Reshaping a minibinder against a HigA family antitoxin

The surface covered by this binder was mostly helical, a patch of phenylalanine, leucine and alanine bordered by charged side chains and two loops. It belonged to a HigA family addiction module antitoxin from an uncultured Roseobacter species. The binder, a miniprotein of 69 residues, laid two helices across it.

The target sequence was: MIALANPRHPREILSVEFIDKMKLTSKSVADSVFLAEDDIESIIAGTIDFTADLALRLSAFFGTTPDFWTALQQSYDLSLVRGNDRLQAKLGRIVPTMAIDIQRSTPY

The starting binder was: SLEKFKGRKMTDQELHNALVEALRAHLDYIERKKKELGPEGYTEKERKKAKEDFGKRIKEIIRVWAESQ

Backbone model:
């Protein structure tokens, strides 16, 4: 039996797979990427956004690519939201605009 | 492998897992190369190649996901 792993936010990947495993500190990472230590700590705590600017800095320092970080965040966000049953019910009720216009626009 | 998604929708959770697996493989590859080449043998050229290969893999994963939608 193979269980799917829970999605991991980019801040968890940063803190667990890089900072902790490489025995770095928030201060040393911040200094290396030209940010304040508080910026790194706030990103890991989830109190400020994981931005494209951060993705570029992390890619330069850790040897990843920016699209890894942005795709990781996108897949995380979408998998959480798509698991929300109240939202899914609402989404099923949205009528696409082009379907309305096409069906009702009969030129004469 | 990504071939299992041919003709089937790749979910956001499956996309996420593929990205994490690619990262794990990337980090494992780097550790192996450092052991094989020694500390002075894992040069800037080696780092750039590893990053380029990783980027290609990430783009492939994203492409497969997008085409499956």
């Amino acid at each position: 039996m193979i269980a799917l792993a829970n999605p991991r936010h980019p801040r968890e990947i940063l803190s667990v797979e890089f900072i902790d495993k490489m025995k770095l500190t928030s201060k040393s990472v911040a200094d290396s990427v030209f940010l304040a230590e508080d910026d790194i700590e706030s990103i890991i705590a989830g109190t400020i956004d994981f931005t494209a600017d951060l993705a570029l800095r992390l890619s330069a320092f850790f040897g990843t690519t920016p699209d890894f970080w942005t795709a990781l965040q996108q897949s995380y966000d979408l998998s959480l939201v798509r698991g929300n049953d109240r939202l899914q019910a609402k989404l099923g009720r949205i009528v696409p605009t082009m379907a309305i216009d096409i069906q009702r626009s009969t030129p004469y | 492998s990504l071939e299992k998604f041919k003709g089937r929708k790749m979910t956001d959770q499956e996309l996420h897992n593929a990205l994490v697996e690619a990262l794990r493989a990337h980090l494992d590859y780097i550790e192996r190369k450092k052991k094989e080449l020694g500390p002075e043998g894992y040069t800037e050229k080696e780092r750039k190649k590893a990053k380029e290969d990783f980027g290609k893999r990430i783009k492939e994963i994203i492409r497969v996901w997008a085409e499956s939608q």

All structures and binding effects described here were predicted by a model, and none should be taken as an experimental result. A script made each mutant from the best design so far, which we will call the working design.

We began with Q13→E, in the binder's first helix, where glutamine hydrogen-bonded to the backbone of target A5. Predicted binding was about the same, and the starting design stayed. The glutamate only grazed target S79, so the lost bond was probably worth little.

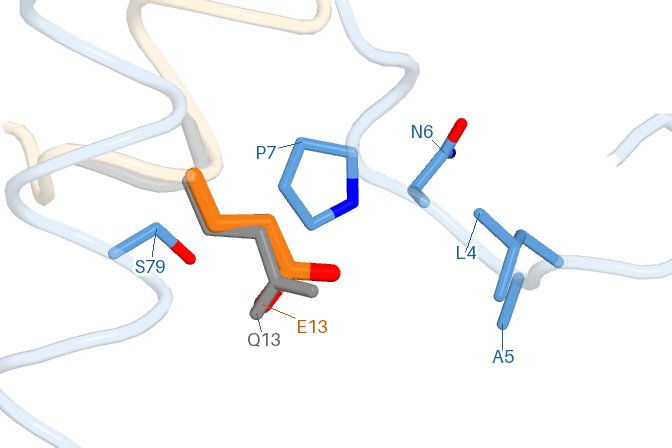
Q13→E near target A5, N6, P7 and S79, with the old side chain gray, the new one orange and target residues blue. These views use one predicted model apiece and draw its polar contacts as dashes; only those that persist from model to model count as bonds in the text.

Next came H26→Y/I30→R/W65→Y. Binder H26 hydrogen-bonded to the backbone of target G63, I30 had no steady partner, and W65 brushed target Q74. This mutant outperformed the start in silico and became the working design. Y26 kept the bond, R30 added one to the backbone of target F62, and Y65 grazed target Q74 and L78, while binder K51 came away from target T64. The added bond may have helped, but no mutation was tested alone.

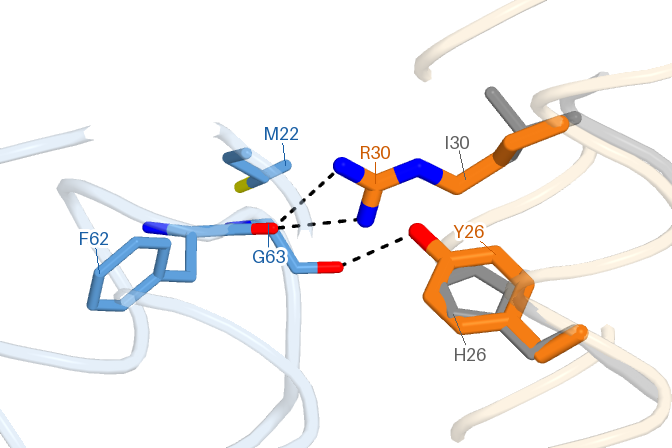
H26→Y and I30→R beside target M22, F62 and G63.

L15→R replaced a leucine resting against target S75. Expected binding hardly moved, so leucine stayed. Arginine kept that contact and hydrogen-bonded to target Q74, while binder H16 traded packing against target R8 for a bond to the backbone of target Y76. Gains and losses may have cancelled.

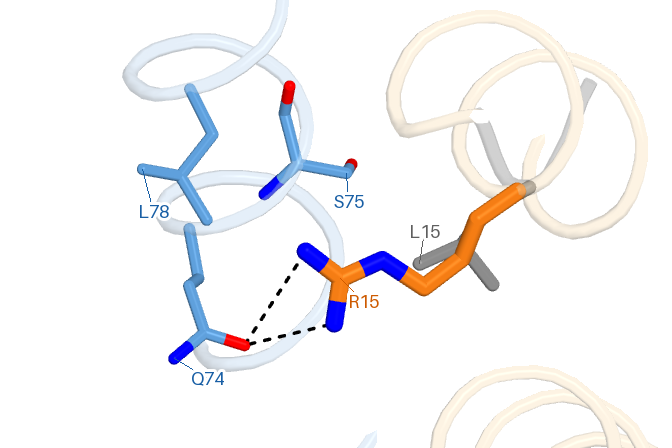
L15→R with target Q74, S75 and L78.

One helical turn along, L19→N changed a leucine that lay against target A71 and L72. The mutant was expected to be a far weaker binder and was dropped. Asparagine only skimmed those residues and target F68. Its shorter, polar side chain probably gave up water without finding partners on this greasy patch.

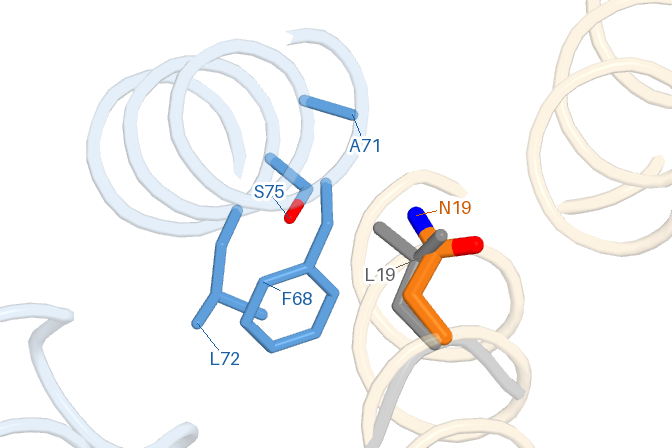
L19→N facing target F68, A71 and L72.

R24→F removed an arginine that formed a salt bridge with target E17 but also sat near the positive charges of target R8 and K21. The prediction was a tie, and arginine remained. Phenylalanine leaned on E17 instead, so relief from repulsion may have offset the lost attraction.

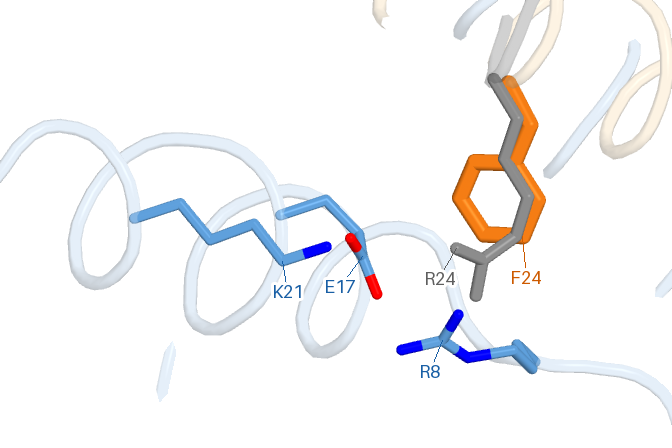
R24→F among target R8, E17 and K21.

D12→W/H16→D/L23→E ran along the first helix. D12 touched target L78 and S79 and paired with R82; H16 contacted target P7, R8, L72, S75 and Y76; L23 covered target F18 and F68. In silico, the mutant underperformed badly and was discarded. It could not be placed reliably on the target. A charge facing two phenylalanines was one plausible cause, though any of the mutations could have contributed.

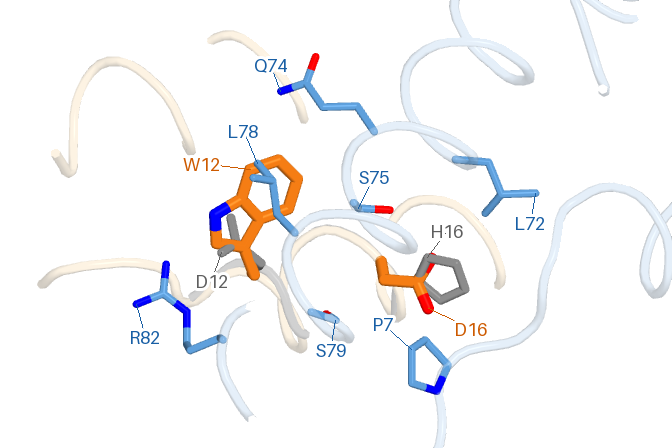
H16→D and D12→W overlaid on the earlier pose, near target P7, L72, S75 and R82.

L19→I/L23→R/I58→N involved both helices. L19 met target A71 and L72, L23 met target F18 and F68, and I58 met target D67 and F68. Much weaker binding was predicted, and the working design stood. No dependable bound arrangement emerged. Two polar replacements around target F68 probably disrupted the hydrophobic center, but the effect of isoleucine could not be separated.

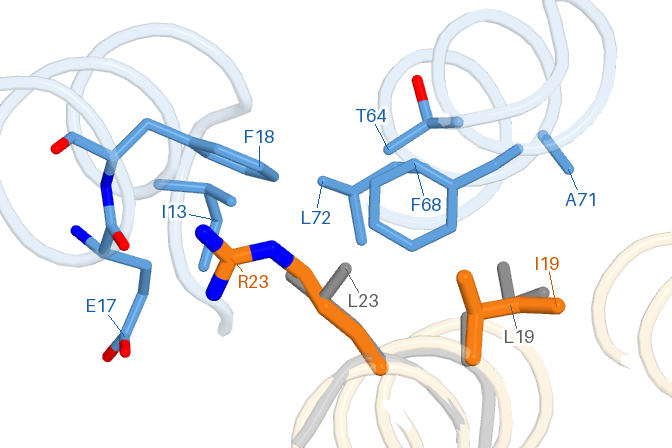
L23→R and L19→I superimposed on the earlier pose, with target F18, F68, A71 and L72.

In D12→W/V20→F/F54→K, the aspartate had paired with target R82, the valine had brushed target R8, I13 and L72, and the phenylalanine had covered target T64 and F68. This combination greatly underperformed in silico and was set aside. Its position on the target was uncertain. Added bulk, a lost salt bridge or lysine beside F68 could each have been responsible.

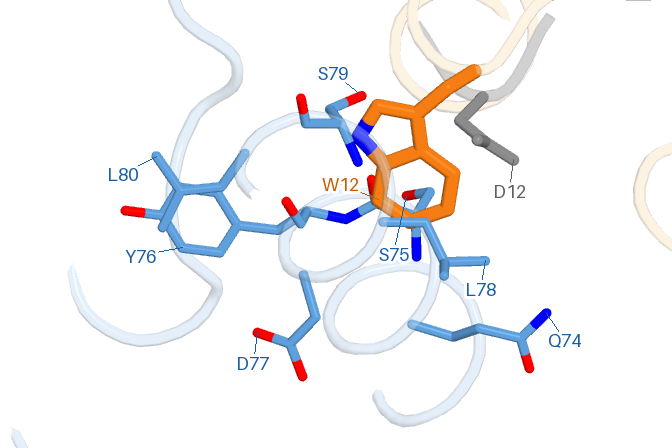
D12→W laid onto the earlier pose, alongside target Q74 through L80.

Then came L15→S/E21→I/F54→Y. L15 touched target S75, E21 had no regular contact, and F54 sat against target T64 and F68. The result was expected to be a much weaker binder and was not kept. S15 just reached target S75, I21 grazed target I2, and Y54 lay on target T64 and T65, away from F68. Lost packing plausibly outweighed a new hydrogen bond from binder Q69 to target R82.

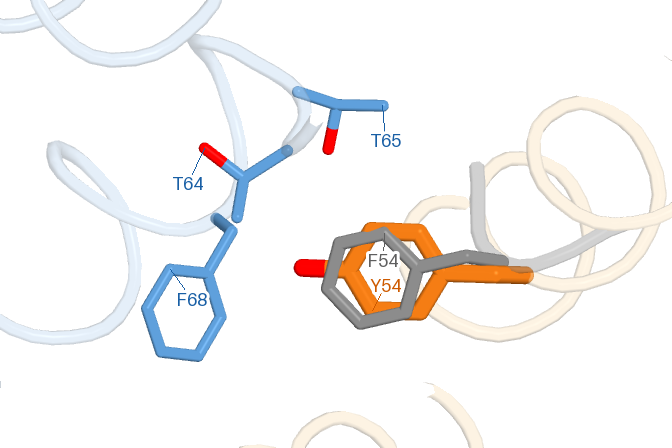
F54→Y next to target T64, T65 and F68.

H16→S shortened a first-helix histidine that nestled among target P7, R8, L72, S75 and Y76, hydrogen-bonding to S75 and the R8 backbone. The mutant outperformed the working design in silico and took its place. Serine retained the P7 contact and the R8 bond. Meanwhile, binder Q13 settled against target N6 and P7, and binder D12 gained a bond to the backbone of target S79. A smaller residue apparently let its neighbors fit better.

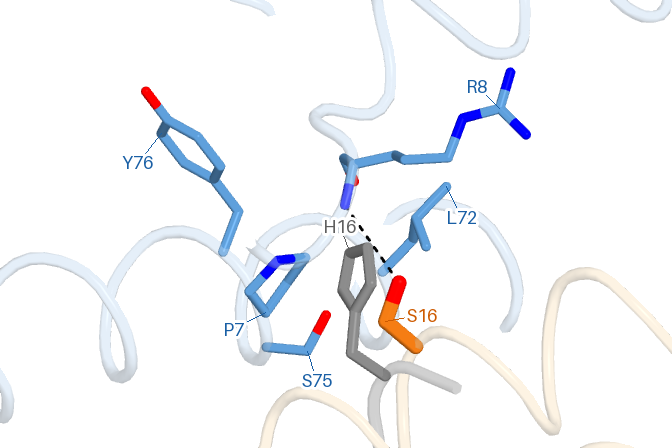
H16→S with target P7, R8, L72, S75 and Y76.

In the second helix, K51→R exchanged a lysine that touched target G63. Computed binding held level, and lysine was retained. Arginine offered the same charge and the same contact, which may explain the tie, although binder V20 also gained packing against target I13.

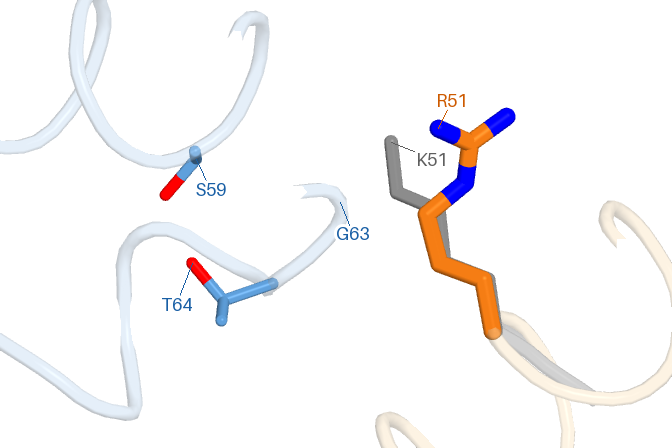
K51→R near target S59, G63 and T64.

S16→Y altered the serine that touched target P7 and bonded to the R8 backbone. This mutant underperformed in silico, so serine stayed. Tyrosine kept both interactions and added packing on target R8, L72 and Y76. However, binder D12, Q13 and L23 lost interactions with target S79, N6 and E17, respectively. As with histidine, a ring here seemed to gain contacts at its neighbors' expense.

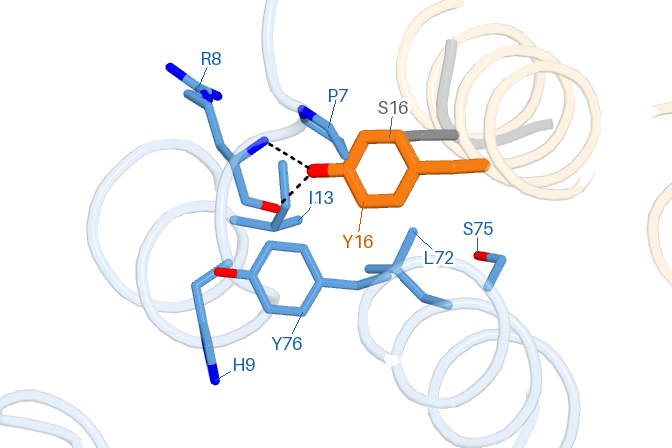
S16→Y among target P7, R8, L72 and Y76.

Q13→E/L15→R/A18→V followed. Q13 lay against target N6 and P7, L15 against target S75, and A18 had no stable target contact. The prediction was for a far weaker binder, which was rejected. With no trustworthy placement, contacts could not explain why. The first two mutations had each been neutral in earlier designs, so the cause might have been valine, the combination or the changed background.

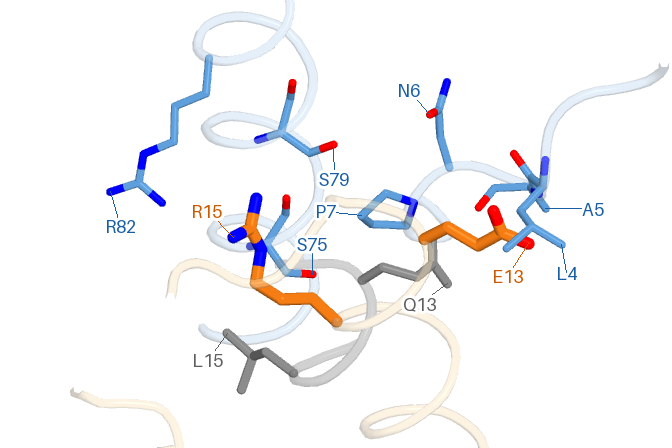
Q13→E and L15→R mapped onto the earlier pose, near target N6, P7 and S75.

I62→K put a charge where a second-helix isoleucine touched target D67 and A71. It performed much like the working design in silico and was not adopted. Lysine kept the A71 contact and formed a salt bridge with D67, but binder K59 lost its own bridge there, and binder D12 and Q13 each lost an interaction. One lysine seemingly just displaced another.

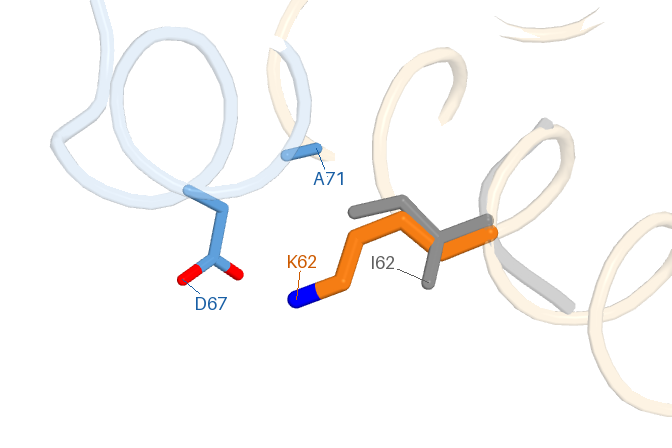
I62→K beside target D67 and A71.

L15→R then returned, now alongside binder S16, with the leucine still against target S75. Again, predicted binding was essentially unchanged, and leucine stayed. Arginine packed against and hydrogen-bonded to target Q74 and S75, while binder D12 and S16 lost their bonds to the target backbone. It looked like another even trade.

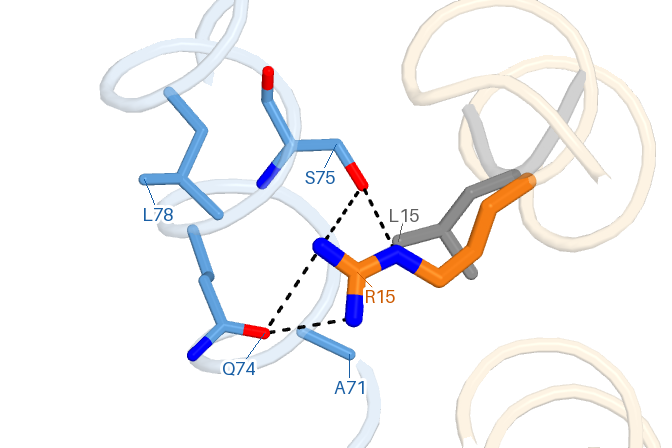
L15→R alongside target A71, Q74, S75 and L78.

Q13→M replaced the glutamine lying on target N6 and P7. Neither stronger nor weaker binding was expected, so the working design remained. Methionine kept those contacts and reached target A5, perhaps compensating for the loss of binder D12's bond to target S79.

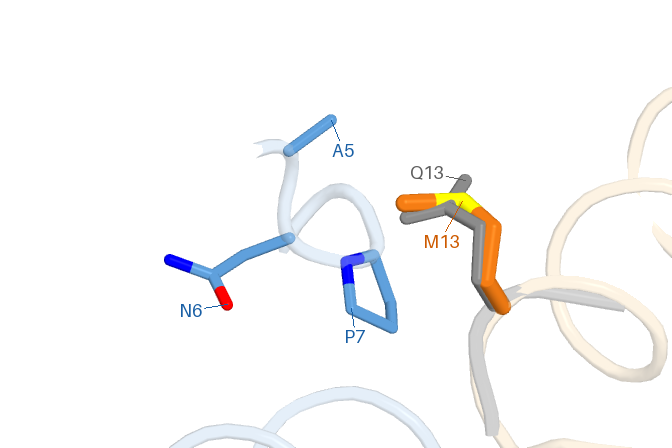
Q13→M against target A5, N6 and P7.

With L15→P, we returned to the leucine beside target S75. The mutant underperformed by a wide margin in silico and was dropped. Proline still touched S75, but binder D12 lost its hold on target S79 and its salt bridge with R82. Lacking a backbone amide hydrogen, proline probably distorted the helix that positioned D12.

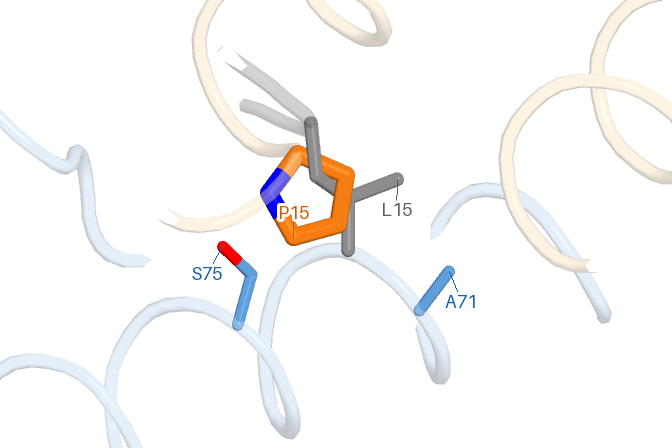
L15→P near target A71 and S75.

L23→V/I58→A/Y65→L made three side chains smaller. L23 contacted target E17, F18 and F68, I58 contacted target D67 and F68, and Y65 by now hydrogen-bonded to target R82. Expected to be a far weaker binder, this mutant was not carried forward. The model found no convincing way to seat it. Less hydrophobic bulk around F68 was a likely cause, though the lost bond may also have mattered.

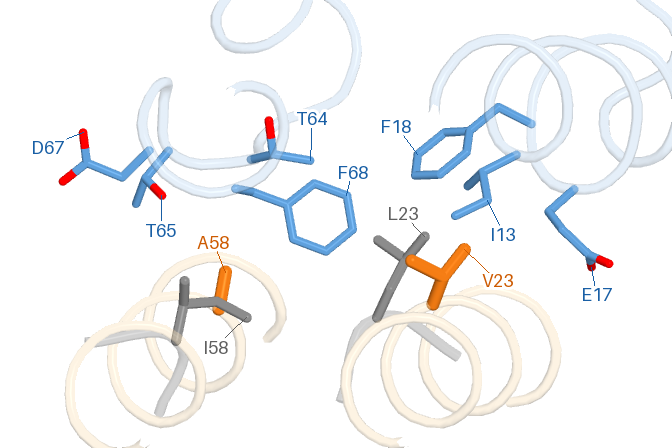
L23→V and I58→A with target E17, F18, D67 and F68.

Q13→V put a branched side chain in place of the glutamine on target N6 and P7. The two designs were about even in silico, and glutamine stayed. Valine kept only the P7 contact, and binder D12 lost its bond to target S79, suggesting that neither lost interaction was essential.

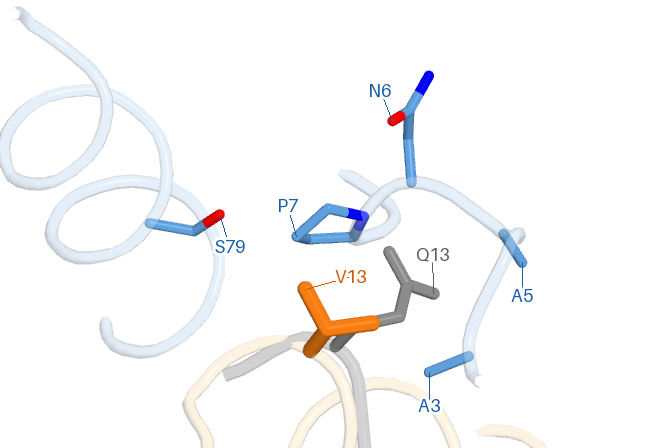
Q13→V near target A5, N6, P7 and S79.

The best design overall therefore carried H16→S/H26→Y/I30→R/W65→Y. It far outperformed the starting binder in silico, and its interface was predicted with confidence.

Its sequence was: SLEKFKGRKMTDQELSNALVEALRAYLDYRERKKKELGPEGYTEKERKKAKEDFGKRIKEIIRVYAESQ

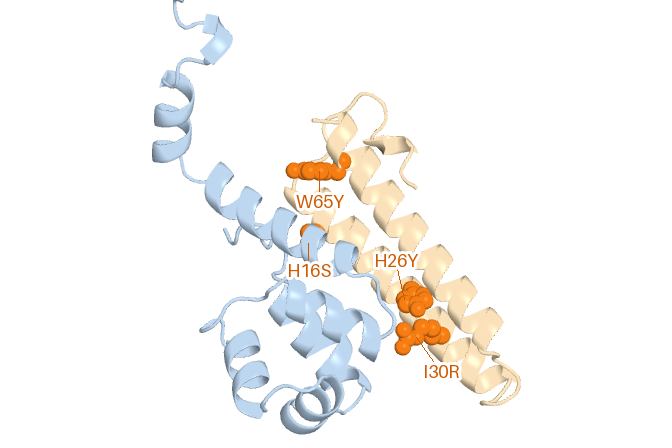
The final complex, with the target pale blue, the binder pale orange and side chains that differ from the start as orange spheres.

So what did this target want from a binder? The predictions favored a hydrophobic center, with binder L19, L23, F54 and I58 gathered around target F68 and its neighbors F18, A71 and L72. The evidence was clearest for position 19, since the others were changed only in combinations. At position 16, they favored a small serine over either ring tested, keeping the bond to the target R8 backbone while apparently leaving room for nearby residues.

Around that center, the favored design paired binder D12 with target R82 and binder K59 with target D67. Binder Y26, R30 and Y65, which helped as a set, offered hydrogen bonds to the backbone of target G63 and F62 and to target R82. Binder positions 13, 24, 51 and 62 accepted the single substitutions tried without improving, as position 15 accepted arginine. The predictions argued against polar, charged or smaller residues in the center, proline at position 15, and bulk at position 16. An extra contact offered no predicted gain when neighboring residues gave up theirs.